# Antibody variants against an archaeal PemK/MazF family toxin

The target is an archaeal PemK/MazF family toxin from a type II toxin-antitoxin system: MSLKQGSIVLVDFSYSNLKETKYRPALVISSSEYNEQSSDIVVLRVTSRGRDSSWELKILKNDMAEGTLDIEPSYVKVDSIYSVEKNIIRKVVARLKEEKIKEIKDQLIELFS

The starting antibody Fv has a heavy chain (HC) and a light chain (LC), each numbered sequentially: VH: QVQLQESGPGLVKPSETLSLTCTVSGFSASYRRWHWVRQAPGKGLEWLGVIRTSGSTNYNTPFTSRLTISVDTSKNQFSLKLSSVTAADTAVYYCAREDDGVLAHWGQGTLVTVSS VL: EIVLTQSPDFQSVTPKEKVTITCRASQSVNDGLHWYQQKPDQSPKLLIKHASTLESGIPSRFSGSGSGTDFTLTINSLEAEDAATYYCQQDFYYLYTFGQGTKLEIK

Predicted starting complex, target first:
Amino acid sequence: MSLKQGSIVLVDFSYSNLKETKYRPALVISSSEYNEQSSDIVVLRVTSRGRDSSWELKILKNDMAEGTLDIEPSYVKVDSIYSVEKNIIRKVVARLKEEKIKEIKDQLIELFS
Amino acid sequence: QVQLQESGPGLVKPSETLSLTCTVSGFSASYRRWHWVRQAPGKGLEWLGVIRTSGSTNYNTPFTSRLTISVDTSKNQFSLKLSSVTAADTAVYYCAREDDGVLAHWGQGTLVTVSS
Amino acid sequence: EIVLTQSPDFQSVTPKEKVTITCRASQSVNDGLHWYQQKPDQSPKLLIKHASTLESGIPSRFSGSGSGTDFTLTINSLEAEDAATYYCQQDFYYLYTFGQGTKLEIK
């Protein structure tokens, strides 16, 4: 599966949901090159219950190059970093514009500075 | 039990606006996605667009300039307006409710004919 | 845009035989591929959701398989009532598309 950096995906973080759909949005932050070569990808959690703060960056429909989210506004939790297997990704729902991806990456770098 | 019913004029003149309403009865949820799909006579299914209870929409690309989908949660209704219609817009129009990517519940469909 | 291409466009089949219909996606849709049956003058009816999950109330002779780009609907031991048009549908990007349809006729 070919996933581009900046894609917003629905992921089953519960790993045990066989009967119910318990998908949560997440932002693919690992590079497209890494994603092609690995069975895992690195994501940041997306939540509808965030605040526009240094570590929770707001995203809106206008930030999307493709698709959208169910709930707007949503927030990328830059400090919620996960490595997930590609096979638990239900679907791709959107992709951020490059300028928003850069904003999020800059803040992710700041987290480690 | 979820039931969907399309309503609106069955005949629309060219260049005018096609307007349909879908009334949803039975069990409802505030986070649902609601769709319009059409089928020209003898042709396949064509997805037109989706609206969420929040009012957020996605439209099939050829229709982005002519299509408006809206929702009235107080009436459990969502609607379709397609402007500047031609004979090519003659079709059976369906409304549907989505469950996790599937269109699990469909209305009966209503034929709209575009003719002078 | 994700294009779904079904094969065949139509097929005439004998009752009790196995029928296979394919749907190919122009890019991966994981398991976000669903199958519908439509009889003349009726609304589409959901058969298979998420590539392989049989919808409640659908006969077990229907099954679905595949993931990614290649999907198959199988009707084991075809019955006369299965004469219909079959559509696949995908849900990626919240931009839904249908395959062009496969018409089954019973001999």
């Amino acid at each position: 599966m070919s996933l581009k950096q900046g894609s917003i995906v629905l992921v089953d973080f519960s790993y045990s949901n066989l009967k119910e759909t318990k998908y949560r949005p997440a932002l693919v932050i690992s590079s497209s090159e890494y994603n092609e070569q690995s069975s895992d990808i690195v994501v940041l959690r997306v939540t509808s219950r965030g605040r526009d703060s240094s570590w929770e960056l707001k995203i809106l429909k206008n930030d999307m190059a493709e698709g959208t989210l169910d709930i707007e506004p949503s927030y990328v939790k830059v400090d919620s970093i996960y490595s997930v297997e590609k096979n638990i990704i239900r679907k791709v729902v959107a992709r951020l514009k490059e300028e928003k991806i850069k904003e999020i990456k800059d803040q992710l770098i700041e987290l480690f500075s | 039990q979820v039931q969907l019913q399309e309503s609106g004029p069955g005949l629309v003149k060219p260049s005018e606006t096609l307007s349909l309403t879908c009334t949803v009865s039975g069990f409802s949820a505030s986070y649902r996605r609601w769709h319009w799909v059409r089928q020209a006579p003898g042709k396949g299914l064509e997805w037109l667009g989706v609206i969420r209870t929040s009012g957020s929409t996605n439209y099939n690309t050829p229709f982005t300039s002519r299509l408006t989908i809206s929702v009235d949660t107080s009436k459990n209704q969502f609607s379709l307006k397609l402007s500047s219609v031609t004979a090519a817009d003659t079709a059976v129009y369906y409304c549907a409710r989505e469950d996790d990517g599937v269109l699990a519940h469909w209305g009966q469909g209503t034929l709209v004919t575009v003719s002078s | 845009e994700i294009v779904l291409t079904q094969s065949p466009d139509f097929q005439s089949v004998t009752p009790k035989e196995k029928v296979t219909i394919t749907c190919r996606a122009s890019q991966s849709v994981n398991d976000g591929l669903h199958w519908y049956q439509q009889k003349p003058d009726q609304s589409p009816k959901l058969l298979i959701k998420h590539a392989s999950t049989l919808e409640s109330g659908i006969p077990s002779r229907f099954s679905g398989s595949g993931s990614g780009t290649d999907f198959t609907l199988t009707i084991n031991s075809l019955e006369a009532e299965d004469a219909a048009t079959y559509y696949c549908q995908q849900d990626f990007y919240y931009l839904y598309t249908f395959g062009q349809g496969t018409k089954l006729e019973i001999k």

All structures and binding outcomes here are computed predictions, not laboratory measurements.

## HC arginines facing target Asp70

HC Arg33 and HC Arg52 both form salt bridges with target Asp70. What happens with threonine in place of HC Arg33 and lysine in place of HC Arg52?

Prediction: The variant ranks worse than the starting design, which remains the parent, the best design so far. Its pose is too uncertain to assign the loss to either mutation.

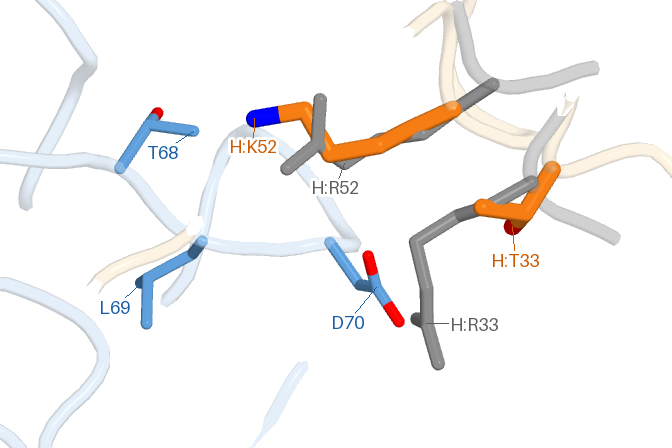
HC Thr33 and Lys52 are overlaid on the parent's pose near target Thr68, Leu69 and Asp70, with old side chains gray, new ones orange and target residues blue. Only one of the repeated predictions is pictured each time, with dashes for its possible hydrogen bonds; only those that persist from model to model count as bonds in the text.

What about only lysine in place of HC Arg52, which also packs against target Asp70?

Prediction: Predicted affinity falls sharply, and no reliable pose emerges. Lysine keeps the positive charge, so charge alone seems insufficient in this parent.

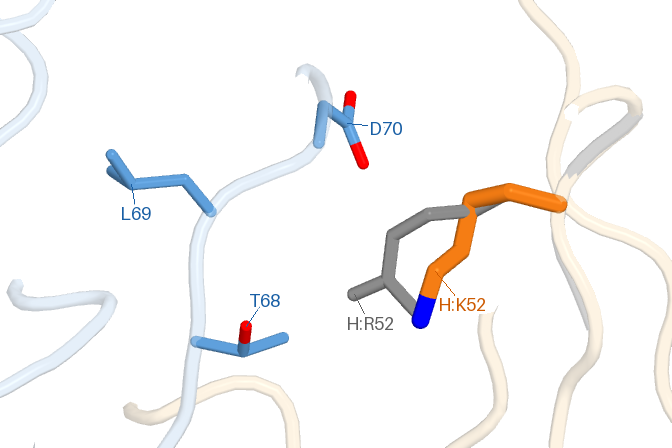
Lysine in place of HC Arg52 is overlaid on the parent's pose beside target Thr68, Leu69 and Asp70.

## LC loops along target Ile89 to Val92

LC Asn30, in CDR-L1, rests against target Met1 and hydrogen-bonds to the backbone of target Ile89. How does glutamate fare in its place?

Prediction: The mutation is predicted to be strongly deleterious, and the binder cannot be placed with confidence. Glutamate's carboxylate cannot donate a hydrogen bond as an amide can, which may cost the backbone contact.

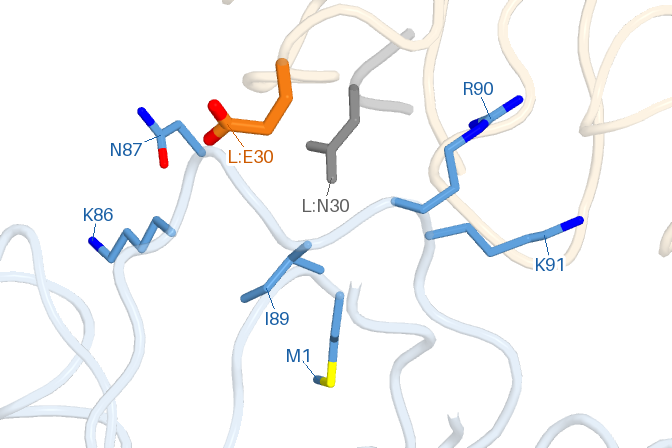
Glutamate in place of LC Asn30 appears with target Met1, Lys86, Ile89 and Arg90.

LC Phe92, in CDR-L3, lies against target Lys91 and Val92. What does asparagine do in its place?

Prediction: This variant ranks far worse and has no dependable pose. A small polar amide probably cannot replace the ring's broad packing surface.

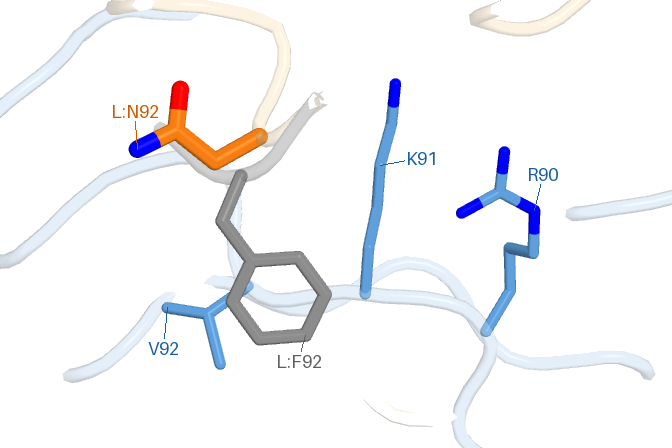
Asparagine in place of LC Phe92 is overlaid on the parent's pose beside target Arg90, Lys91 and Val92.

Next to that ring, LC Asp91 forms a salt bridge with target Arg90. What follows from glutamine in place of LC Asp91 together with valine in place of LC Phe92?

Prediction: The pair underperforms badly in silico, with its contacts unresolved. Lost charge, reduced packing or both could be responsible.

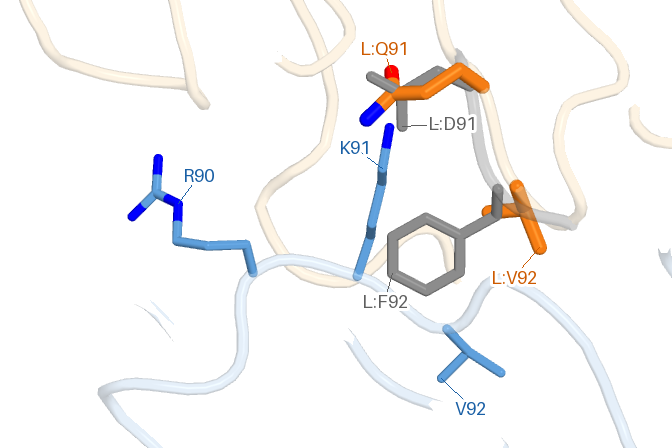
LC Gln91 and LC Val92 appear with target Arg90, Lys91 and Val92.

## Charges around target Asp70, Arg90 and Lys91

HC Arg33, in CDR-H1, pairs with target Asp70 and lies near the positive target Lys91. What is the effect of asparagine in its place?

Prediction: Predicted affinity rises greatly, and this variant becomes the parent. HC Asn33 makes no lasting contact, but the binder shifts. HC Ser54 and Ser56 gain hydrogen bonds to target Asp70, and LC Gln27 gains one to target Ser2. HC Thr57 loses its bond to target Lys61, while HC Arg52 and LC Tyr93 stop packing against target Asp70 and Glu66, respectively. Relief of charge repulsion and the new pose plausibly outweigh the lost salt bridge.

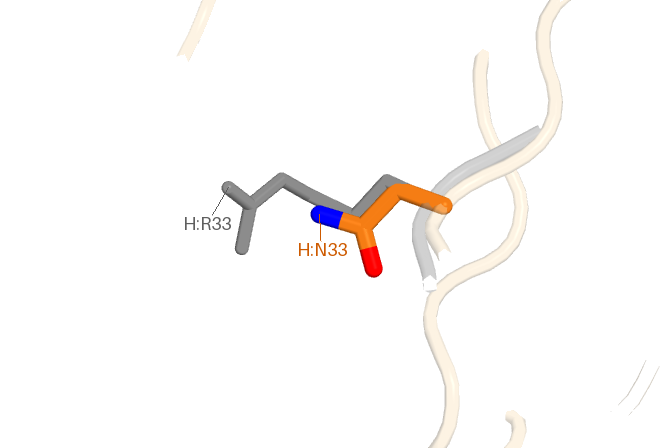
Asparagine in place of HC Arg33 is shown with the old binder overlaid on the new pose.

LC Asp91 now forms salt bridges with both target Arg90 and Lys91. How does glutamate compare in its place?

Prediction: It ranks far worse, without a trustworthy pose. The charge is unchanged, so the extra methylene may put the carboxylate out of position.

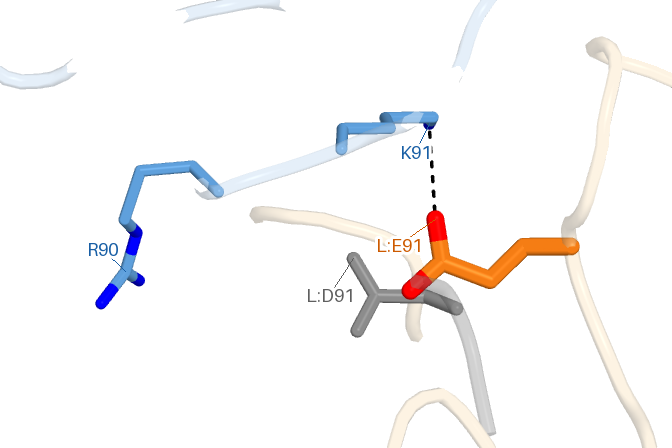
Glutamate in place of LC Asp91 appears with target Arg90 and Lys91.

HC Arg52 retains its salt bridge to target Asp70 in this parent. What does lysine in its place do here?

Prediction: The mutation is predicted to be highly deleterious, and the pose is uncertain. These surroundings may favor the reach of arginine's broad guanidinium group.

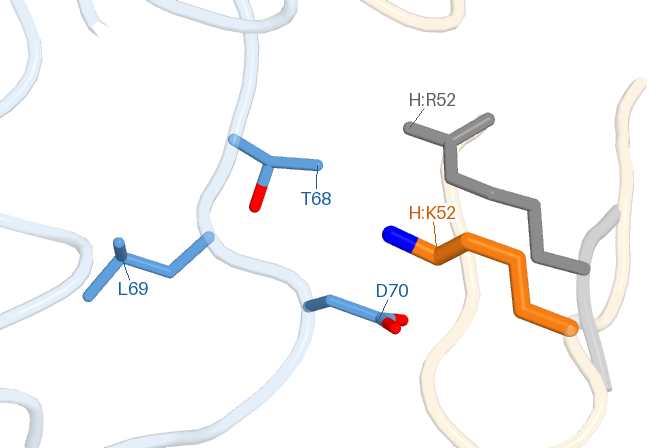
Lysine in place of HC Arg52 appears with target Thr68, Leu69 and Asp70.

What happens with glutamine alone in place of LC Asp91, the partner of target Arg90 and Lys91?

Prediction: Predicted affinity falls steeply, and no clear binding mode remains. Glutamine is both longer and neutral. Taken with the glutamate result, this suggests that the site suits a short acid.

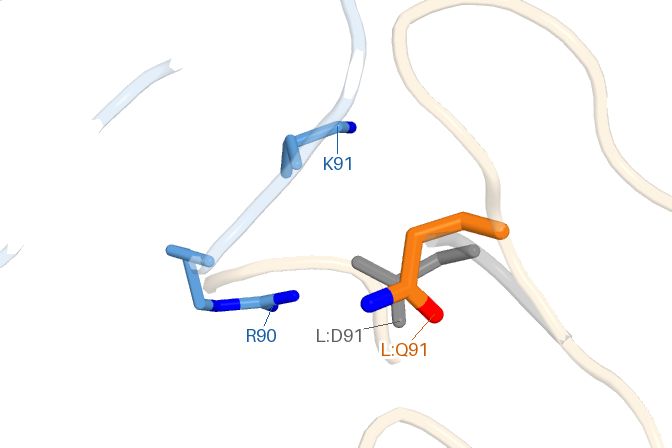
Glutamine in place of LC Asp91 is overlaid on the parent's pose beside target Arg90 and Lys91.

## The surface around target Gly67

LC Tyr94 packs against target Glu66, Gly67 and Val93 and shares a backbone hydrogen bond with target Val92. How does asparagine perform in its place?

Prediction: It underperforms by a wide margin in silico. Of those contacts, LC Asn94 keeps only target Val93. The binder shifts, gaining contacts such as a hydrogen bond from HC Asp100 to target Tyr23, but LC Asn30 loses its bonds to the target backbone. The ring probably helps seat the LC loops.

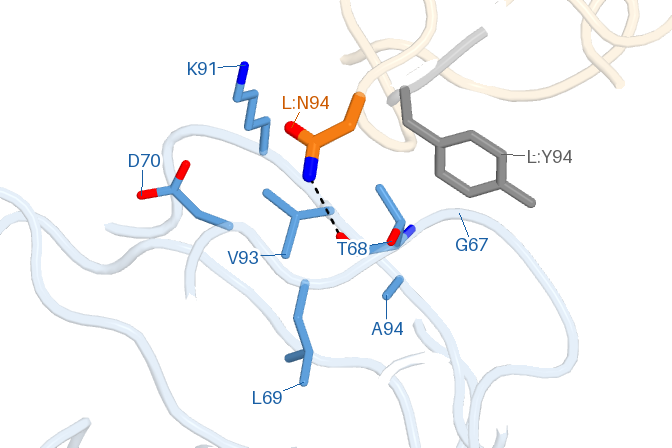
Asparagine in place of LC Tyr94 appears with target Gly67, Thr68, Val93 and their neighbors.

HC Asn58, in CDR-H2, only grazes target Gly67 and Thr68. What comes of histidine in its place?

Prediction: The mutation is predicted to be neutral and is not kept. Histidine packs against both residues, but the hydrogen bonds from HC Ser56 to target Asp70 and LC Gln27 to target Ser2 disappear, and HC Arg52 nears the like-charged target Lys91. Gains and losses may cancel.

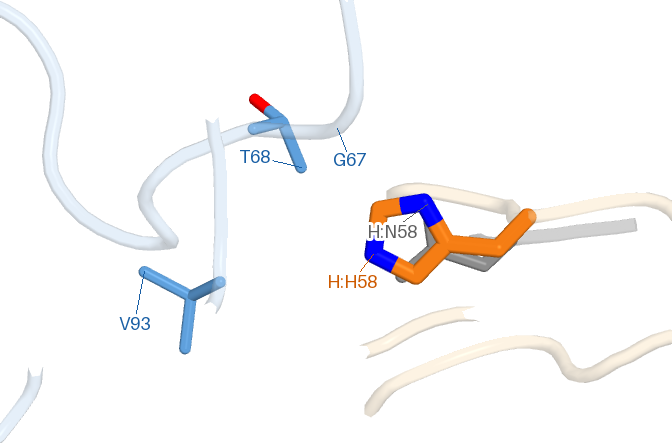
Histidine in place of HC Asn58 appears with target Gly67, Thr68 and Val93.

## CDR-H1 and CDR-H2

HC Tyr31 has no persistent contact with the target. What does serine do in its place?

Prediction: The variant ranks better and becomes the parent. HC Ser31 does not engage the target consistently either, so the contacts do not explain the gain.

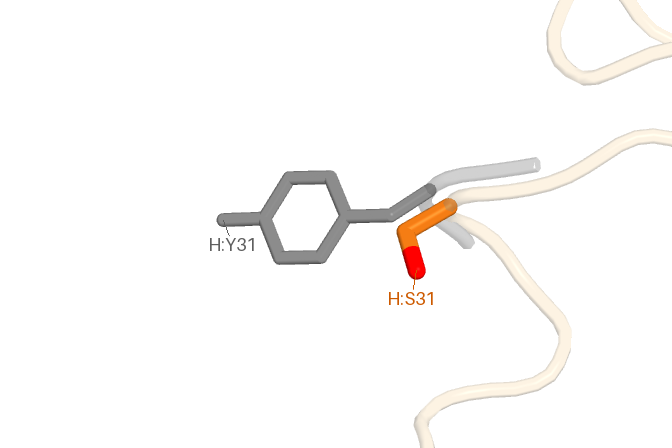
Serine in place of HC Tyr31 is shown with no target residue near enough to draw.

With HC Ser31 present, how does lysine fare in place of HC Arg52, still paired with target Asp70?

Prediction: Predicted affinity again falls a long way, leaving the pose in doubt. The serine apparently does not help the loops accommodate lysine.

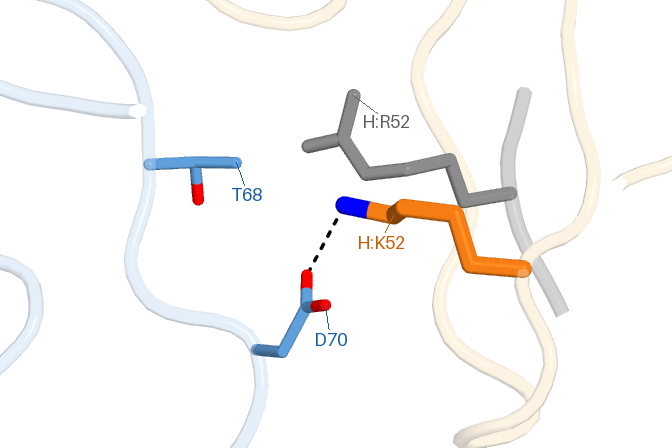
Lysine in place of HC Arg52 appears with target Thr68 and Asp70.

HC Arg32 makes no stable target contact. What happens with tyrosine in place of HC Arg32 plus lysine in place of HC Arg52, the partner of target Asp70?

Prediction: The variant outperforms the parent in silico, and both mutations are carried forward. HC Lys52 keeps the salt bridge and adds a hydrogen bond to target Thr68. That threonine also gains packing from HC Ser56 and a hydrogen bond from HC Asn58. Lysine alone ranks far worse on the same parent, so its effect depends on the HC Tyr32 mutation, perhaps through altered loop shape or reduced positive charge. The tyrosine's effect without lysine is untested.

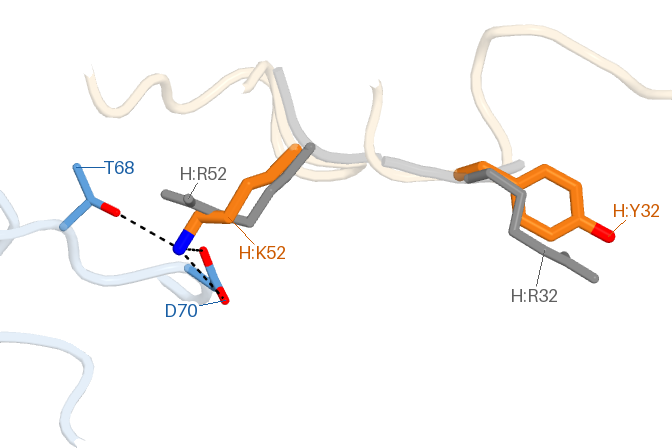
HC Tyr32 and Lys52 appear with target Thr68 and Asp70.

## CDR-L3 and neighboring loops

LC Phe92 now packs against target Met1 and Ile89 through Val92. LC Tyr94 hydrogen-bonds to target Glu66 and lies against it, Gly67 and Val93. What about isoleucine in place of LC Phe92 and leucine in place of LC Tyr94?

Prediction: The pair ranks far worse. LC Ile92 keeps a backbone bond to target Val92 but packs only against target Met1 and Arg90. LC Leu94 touches target Glu66 and Val93 without hydrogen bonds, and HC Lys52 and Ser54 lose their bonds to target Asp70. Hydrophobicity alone seems unable to replace flat rings, though the two effects cannot be separated.

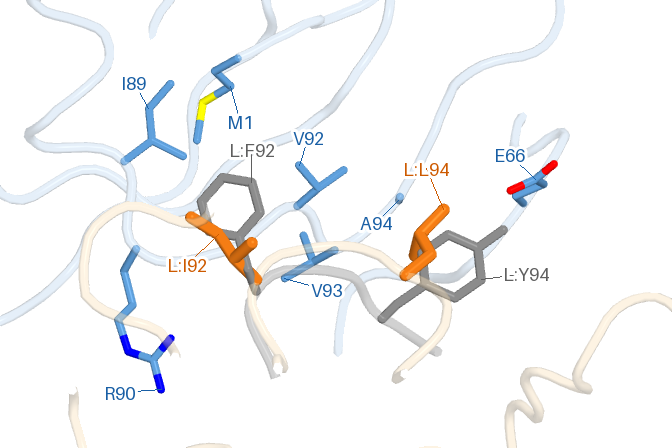
LC Ile92 and Leu94 appear with target Met1, Glu66, Arg90, Val92 and Val93.

Between those rings, LC Tyr93 hydrogen-bonds to target Glu66 and rests on target Val92. How does leucine do in its place?

Prediction: A large fall in predicted affinity follows, with no well-defined pose. Leucine lacks both the hydroxyl and the ring, and either could matter.

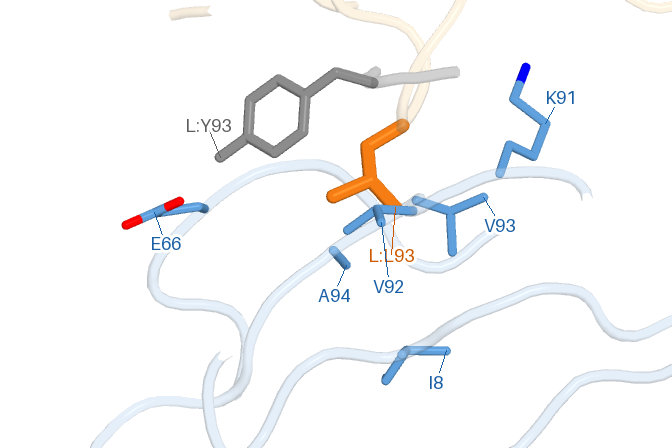
Leucine in place of LC Tyr93 is overlaid on the parent's pose near target Ile8, Glu66 and Val92.

HC Asn58 hydrogen-bonds to target Thr68, and LC Asn30 to the backbone of target Lys86 and Ile89. What results from aspartate in place of HC Asn58 and threonine in place of LC Asn30?

Prediction: The combination is predicted to be strongly deleterious. HC Asp58 bonds to both the side chain and backbone of target Thr68, whereas LC Thr30 merely brushes target Met1, Ile89 and Arg90. The lost LC bonds are a plausible cause, but HC Ser54 also loses its bond to target Asp70, and neither mutation is tested alone.

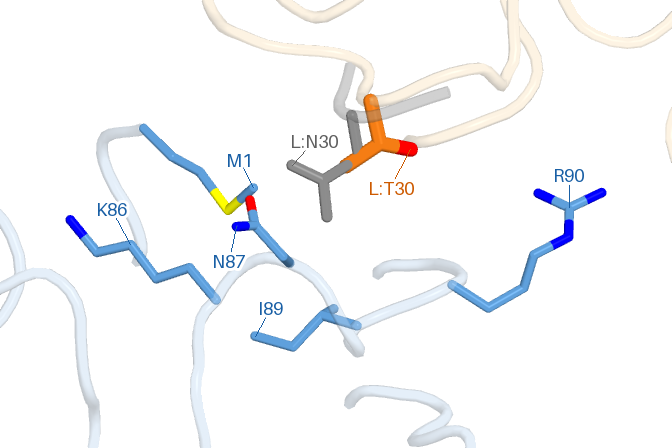
Threonine in place of LC Asn30 appears with target Met1, Lys86, Ile89 and Arg90.

What is the effect of arginine in place of LC Tyr94, which contacts the acidic target Glu66 along with target Gly67 and Val93?

Prediction: The variant underperforms heavily in silico. LC Arg94 keeps the backbone bond to target Val92 and packs against target Glu66 and Gly67, but forms no salt bridge. It loses the hydrogen bond to target Glu66 and the contact with target Val93, while CDR-H2 lets go of target Thr68. Shape appears to matter more here than opposite charge.

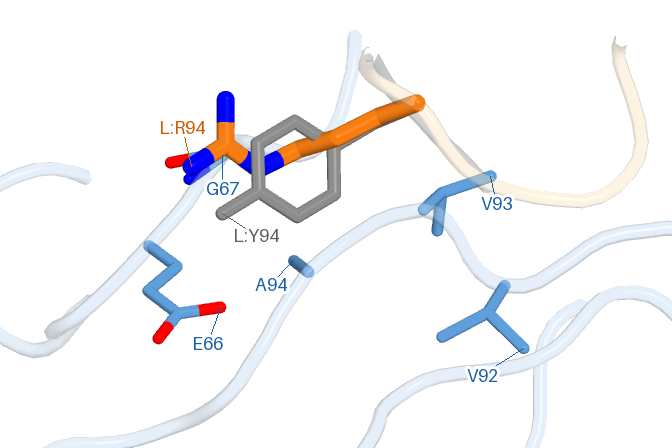
Arginine in place of LC Tyr94 appears with target Glu66, Gly67, Val92 and Val93.

## The whole interface

The best design carries HC Ser31, Tyr32, Asn33 and Lys52 with an unchanged LC, ranks far better than the start and has a confidently predicted interface: VH: QVQLQESGPGLVKPSETLSLTCTVSGFSASSYNWHWVRQAPGKGLEWLGVIKTSGSTNYNTPFTSRLTISVDTSKNQFSLKLSSVTAADTAVYYCAREDDGVLAHWGQGTLVTVSS VL: EIVLTQSPDFQSVTPKEKVTITCRASQSVNDGLHWYQQKPDQSPKLLIKHASTLESGIPSRFSGSGSGTDFTLTINSLEAEDAATYYCQQDFYYLYTFGQGTKLEIK

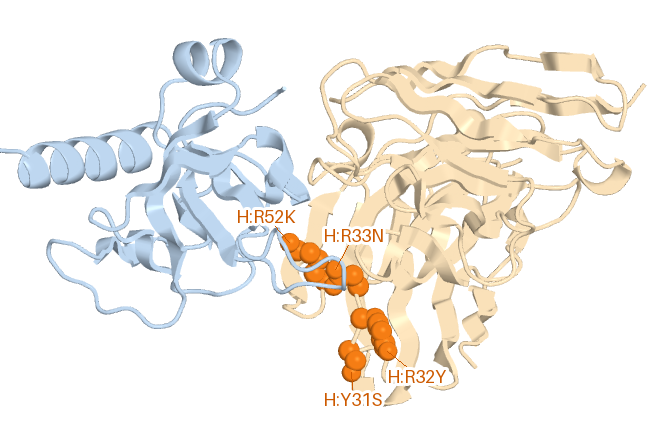
The final complex shows the target in pale blue, the binder in pale orange and the mutated side chains as orange spheres.

The predictions favor aromatic side chains in CDR-L3. LC Phe92, Tyr93 and Tyr94 together cover target Met1, Glu66, Gly67 and Ile89 through Val93, with backbone hydrogen bonds to target Val92. They also favor a short acid, LC Asp91, against target Arg90, and an amide, LC Asn30, against the backbone of target Lys86 and Ile89. HC Asp100 pairs with target Arg90 too, though no variant tests it.

At target Thr68 and Asp70, the favored arrangement is a positive side chain at HC position 52, supported by the small polar HC Ser54, Ser56 and Asn58. Lysine is favored there only alongside HC Tyr32. In CDR-H1, neutral asparagine ranks above arginine at position 33, and serine above tyrosine at position 31.

The predictions argue against placing a CDR-H1 arginine near target Lys91, lengthening or neutralizing LC Asp91, giving up the amide of LC Asn30, and trading the CDR-L3 rings for aliphatic, small polar or charged side chains.